# Designing a minibinder for an HU family DNA-binding protein

The starting design is a 91-residue helical minibinder set against an HU family DNA-binding protein from Parabacteroides goldsteinii. All structures and binding outcomes described here are computer predictions, not measurements.

Target sequence: MEKKKNLVSEISDMSGVSQKYVKAVIAALPVAIKNQLNENEKLNILGFGAFKKVHNGPVERRNPATGEKFISEEKDVLKFKASPTFSF

Starting design: SDDDDEDNKEVLKVLKALAQELPEKVFEVDPKDKEKRRKITKEVIEKYLKKAENEKAKEILKYFLKDAKKGYAFPIIFLNILIAIAILASS

The binder's helix 1 lies along target G16, Y21, A24 and V25. Its helix 4 covers a largely nonpolar surface, running from target helix residues such as I11, L29 and A32 to strand residues L43, I45 and F48. Each trial makes replacements in the binder and is compared with the parent, the best design so far.

Trial 1. What does I76P do in helix 4? Result: It is predicted to weaken binding. Binder I76 nestles among target A32, I33, Q36 and L43, but with proline the binder cannot be placed reliably. Proline probably fills this site poorly and may disturb the helix. The parent stays.

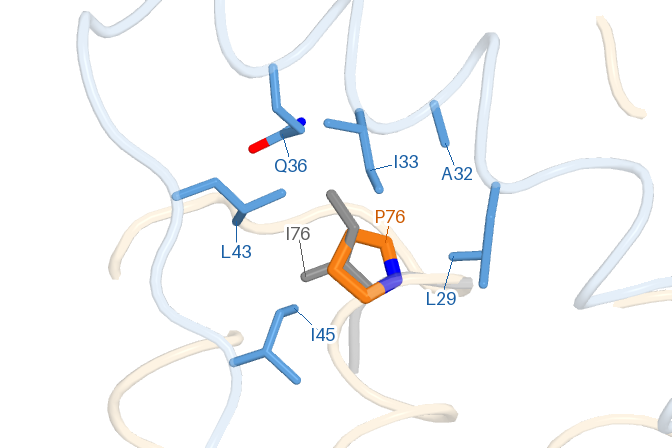
I76P near target A32, I33, Q36 and L43, with the old side chain gray, the new one orange and target residues blue. These views use one predicted model apiece and draw its polar contacts as dashes; the text follows the consensus of the predictions, so the two can differ.

Trial 2. How does L79M, also in helix 4, fare? Result: Predicted affinity is essentially unchanged. Methionine meets target L29 and I45 just as leucine does, suggesting that a flexible nonpolar chain of similar size serves equally well. Leucine remains.

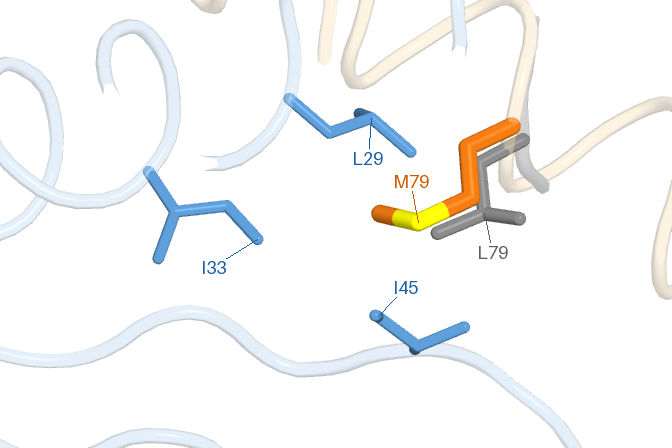
L79M beside target L29, I33 and I45.

Trial 3. What follows from L82A, further along that helix? Result: The replacement is expected to reduce affinity. Binder L82 rests against target I11, whereas the alanine variant has no dependable modelled position. A methyl group is likely too short to cover this nonpolar patch. The parent stays.

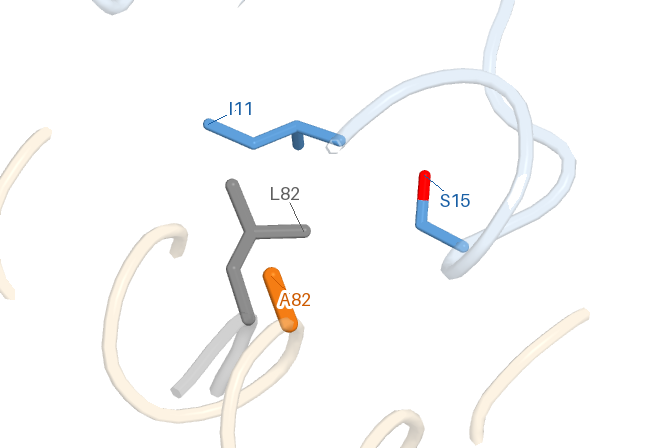
L82A near target I11 and S15.

Trial 4. What about L82F? Result: This is predicted to strengthen binding. Phenylalanine keeps the contact with target I11 and also reaches M14, although binder I76 loses target I33. The larger ring plausibly buries more nonpolar surface. This design becomes the parent.

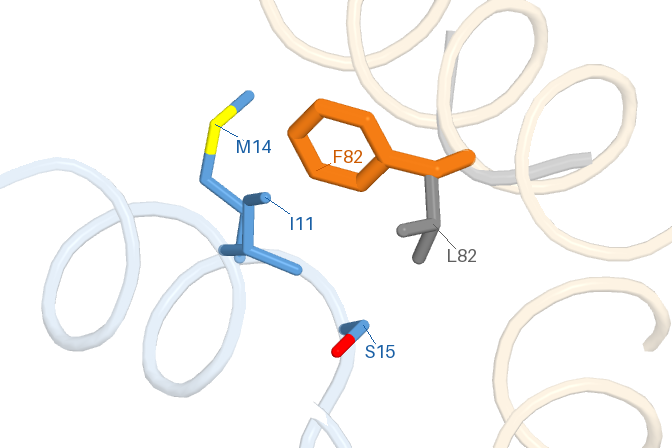
L82F with target I11, M14 and S15.

Trial 5. How does E24P in helix 1 affect the design? Result: It is expected to enhance affinity greatly. Both side chains lie against target Y21, and binder I76 regains target I33. Those contacts hardly explain so large an effect. Proline may offer the aromatic ring a compact, uncharged surface, or favorably shape the helix. E24P is carried forward.

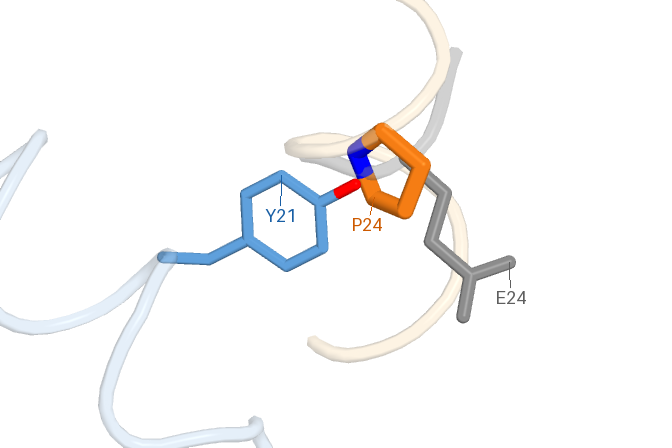
E24P next to target Y21.

Trial 6. What happens with P75G+F82L in helix 4? Result: The pair is predicted to impair binding severely. Binder P75 sits against target A28, L29 and A32, while glycine only grazes V25 and L29. Leucine at 82 keeps target I11 but loses M14, which binder I85 and A86 pick up. Both replacements remove nonpolar bulk, and their shares of the loss cannot be separated. Neither is kept.

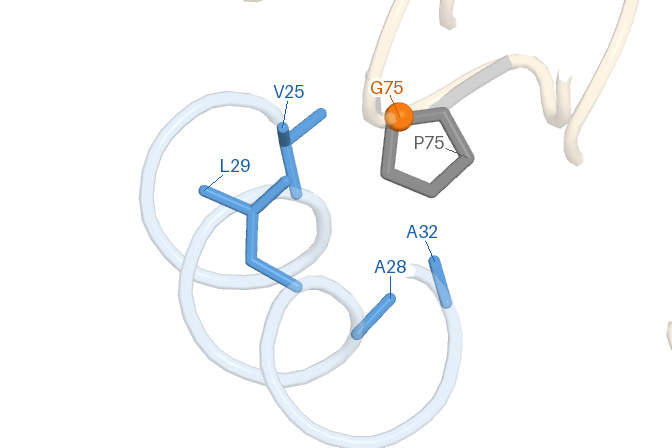
P75G among target V25, A28, L29 and A32.

Trial 7. Does K16R in helix 1 matter? Result: Binding is predicted to stay about the same. Arginine preserves lysine's contact with target S15 and adds a hydrogen bond to the backbone of target M14, while binder I85 also reaches M14. The new bond may merely replace one with water. Lysine stays.

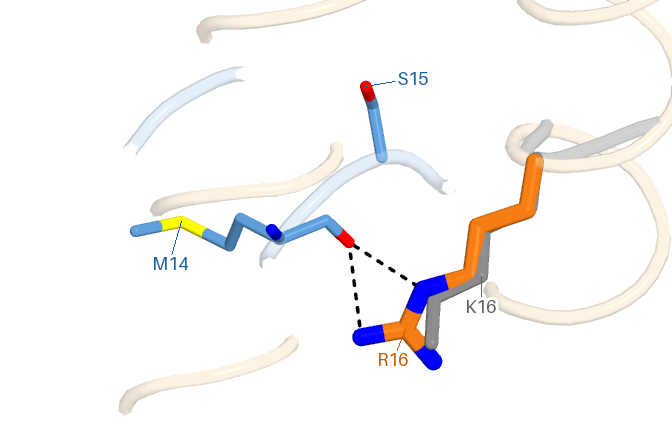
K16R beside target M14 and S15.

Trial 8. What is the effect of I76K? Result: A large reduction in affinity is expected. Isoleucine's fit against target A32, I33, Q36 and L43 gives way to an uncertain placement of the binder. Burying a charge in this mostly nonpolar site is probably costly. The parent stays.

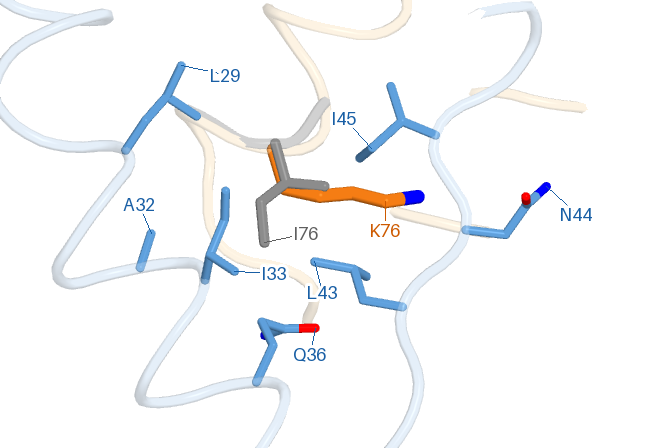
I76K near target A32, I33, Q36 and L43.

Trial 9. How does F74L in helix 4 compare? Result: It is predicted to weaken binding sharply. Binder F74 touches target V25, but leucine makes no consistent target contact. Binder F27 also loses V25, F78 loses target V17, and F82 trades target M14 for V25. These shifts suggest that the ring at 74 organizes neighboring side chains. F74 is retained.

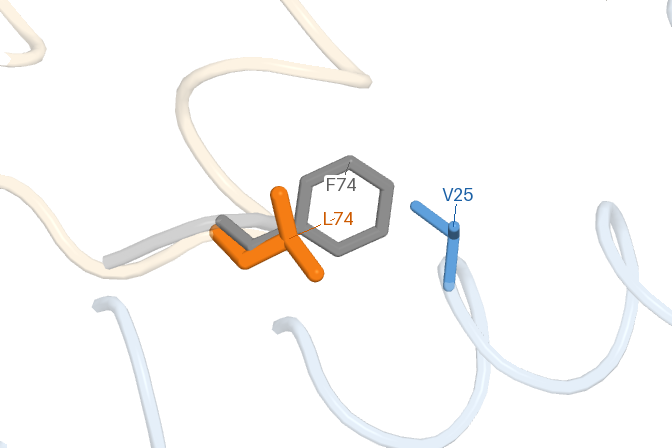
F74L beside target V25.

Trial 10. What does P24W do? Result: The replacement is predicted to impair binding. Tryptophan still meets target Y21, while binder I85 loses target S15. Glutamate, proline and tryptophan all touch Y21, so proline's advantage presumably lies in its compact shape or backbone constraint. Proline stays.

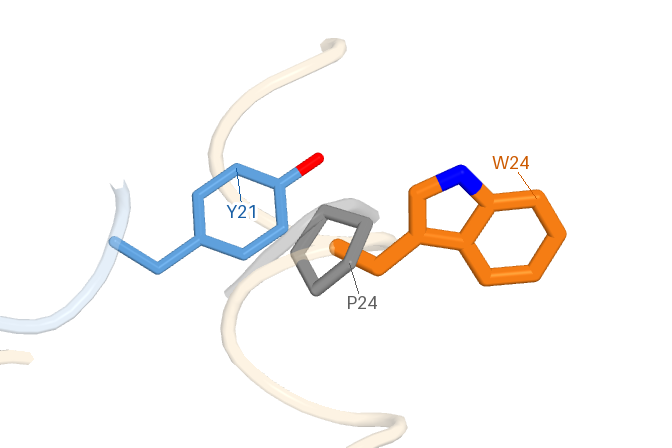
P24W next to target Y21.

Trial 11. How does I76T+A86V fare in helix 4? Result: The combination is expected to reduce affinity greatly. Threonine hydrogen-bonds to target Q36 and keeps L43, but loses A32 and I33. Valine meets target M14 more fully than alanine does. New hydrogen bonds from binder Y63, A73 and N80 to target N44, Q36 and L46, respectively, do not compensate. Lost nonpolar contact at 76 would fit the earlier trials, though neither replacement is tested alone. Both are dropped.

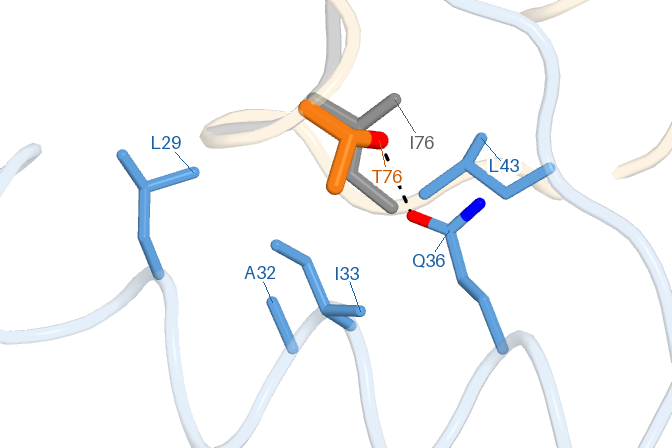
I76T with target A32, I33, Q36 and L43.

Trial 12. What comes of Q20E in helix 1? Result: It is predicted to weaken binding substantially. In the parent, binder Q20 hydrogen-bonds to the backbone of target S15 and lies against G16 and V17. Glutamate only brushes the latter two. Although similar in shape, it cannot donate a hydrogen bond to a backbone carbonyl, which probably explains the loss. Glutamine remains.

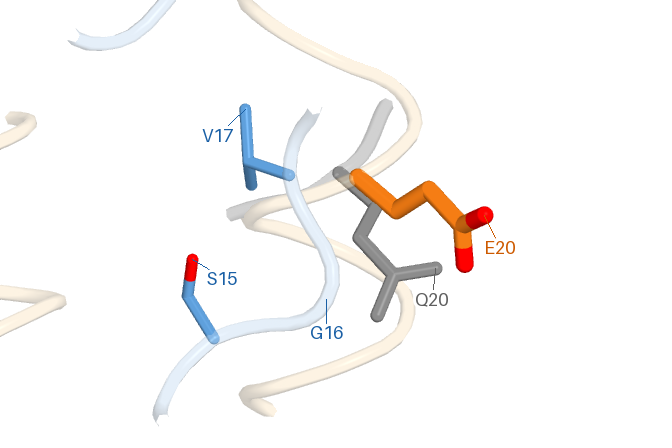
Q20E near target S15, G16 and V17.

Trial 13. What does P75T do? Result: Affinity is expected to be reduced. Threonine keeps proline's contacts with target A28, L29 and A32. However, binder Y72 loses target L43 and I76 loses target Q36, while I85 gains target M14. Proline may hold the start of helix 4 in a shape that positions its neighbors. The parent stays.

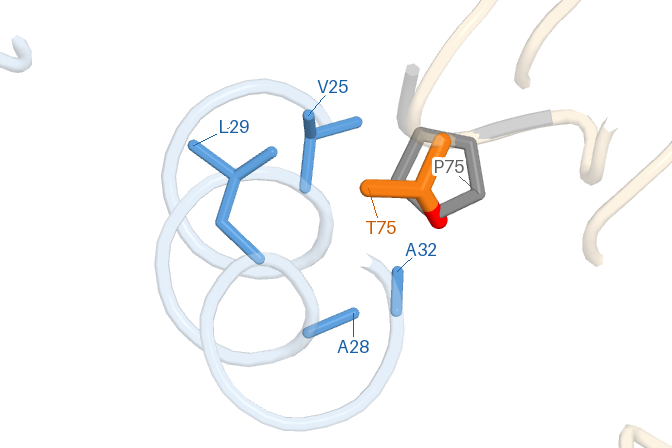
P75T among target V25, A28, L29 and A32.

Trial 14. What is the effect of F78M+N80E in helix 4? Result: Together they are predicted to improve binding. Methionine keeps target V25 but gives up V17. Glutamate, like asparagine, only skims target I45 and L46, and now also N44. Binder Y63 and Y72 gain hydrogen bonds to target N44, the latter to its backbone, and F82 exchanges target M14 for S15. The binder may settle better against the strand, but neither replacement can be credited alone. Both enter the parent.

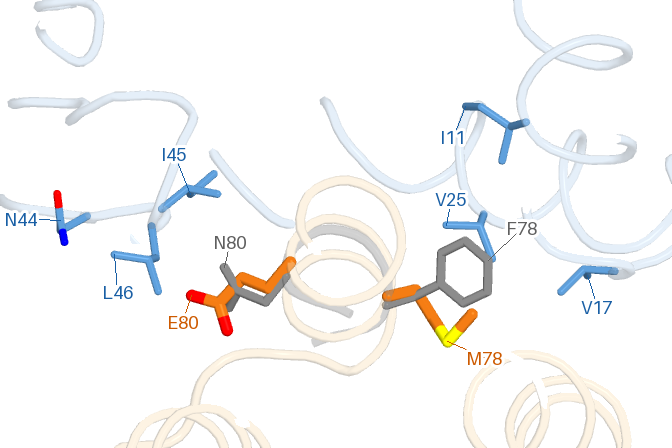
F78M+N80E with target V17, V25, N44, I45 and L46.

Trial 15. How does K16R behave in this parent? Result: No appreciable change in affinity is expected. Arginine again keeps target S15 and bonds to the backbone of M14, while binder Y63 loses its bond to target N44. The extra bond brings no evident net benefit in either parent, and lysine stays.

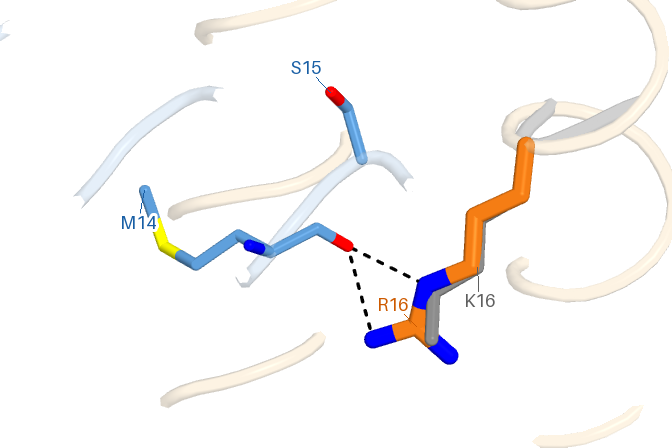
K16R with target M14 and S15.

Trial 16. What about K34A+A86Y, in helices 2 and 4? Result: Predicted binding is much the same. Alanine at 34 gives up lysine's faint contact with target N35, tyrosine at 86 touches target M14 as alanine does, and binder Y63 loses its bond to target N44. Both positions seem tolerant, unless their effects cancel. Neither replacement is kept.

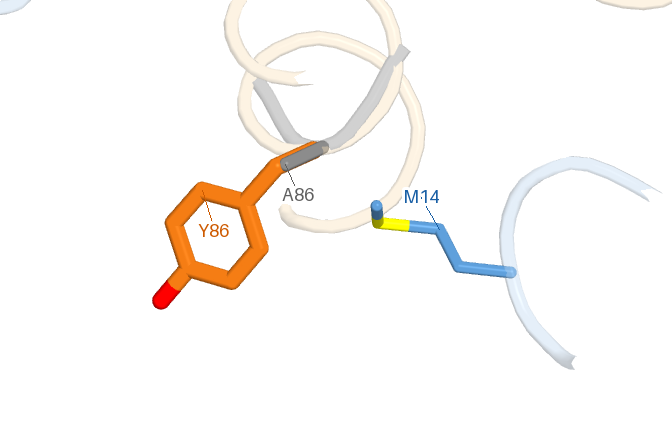
A86Y beside target M14.

Trial 17. How does F27L+L79F, in helices 1 and 4, turn out? Result: Affinity is expected to hold roughly steady. Leucine at 27 keeps target Y21 but loses A24 and V25. Phenylalanine at 79 adds target F48 to L29 and I45, and binder Y63 again loses its bond to target N44. A gain at one site may offset a loss at the other. The parent stays.

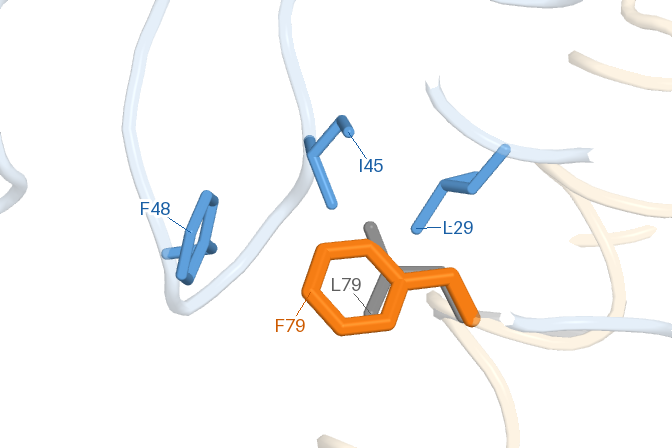
L79F with target L29, I45 and F48.

Trial 18. What does A73S do in the loop before helix 4? Result: It is predicted to leave binding about unchanged. Both residues make only glancing contact with target A32 and Q36, so the hydroxyl apparently finds little to do. Alanine remains.

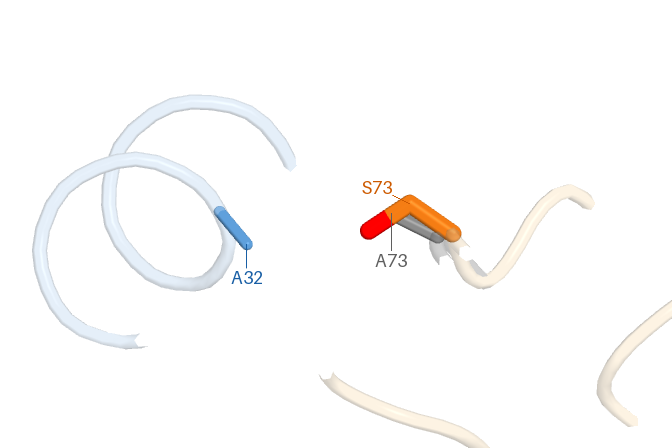
A73S near target A32.

The best design overall comes from trial 14 and carries E24P+F78M+N80E+L82F. Its interface is modelled with confidence, and it is expected to have greatly enhanced affinity over the starting design.

Final design: SDDDDEDNKEVLKVLKALAQELPPKVFEVDPKDKEKRRKITKEVIEKYLKKAENEKAKEILKYFLKDAKKGYAFPIIMLEIFIAIAILASS

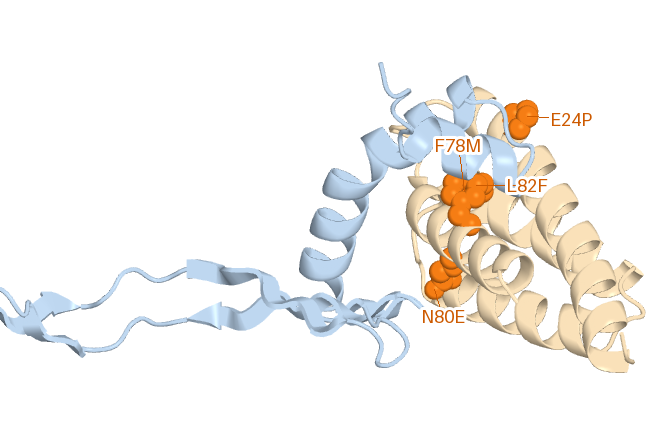
The final complex, with the target pale blue, the binder pale orange and side chains that differ from the start as orange spheres.

For this target, the predictions favor a well-fitted nonpolar face on binder helix 4. That means phenylalanine at 74 against target V25, proline at 75 against A28, L29 and A32, and isoleucine at 76 against A32, I33, Q36 and L43. Binder position 79 accepts leucine or methionine, while 82 does best with phenylalanine beside target I11. M78 and E80 are favored as a pair, accompanied by tyrosine hydrogen bonds to target N44. On helix 1, the predictions prefer glutamine at 20, where it can bond to the target backbone, and proline at 24 against target Y21.

They argue against proline or lysine at 76, and probably threonine too, as well as smaller side chains at 74 or 82, threonine at 75, glutamate at 20, and glutamate or tryptophan at 24. An extra hydrogen bond alone is no reliable sign of stronger predicted binding.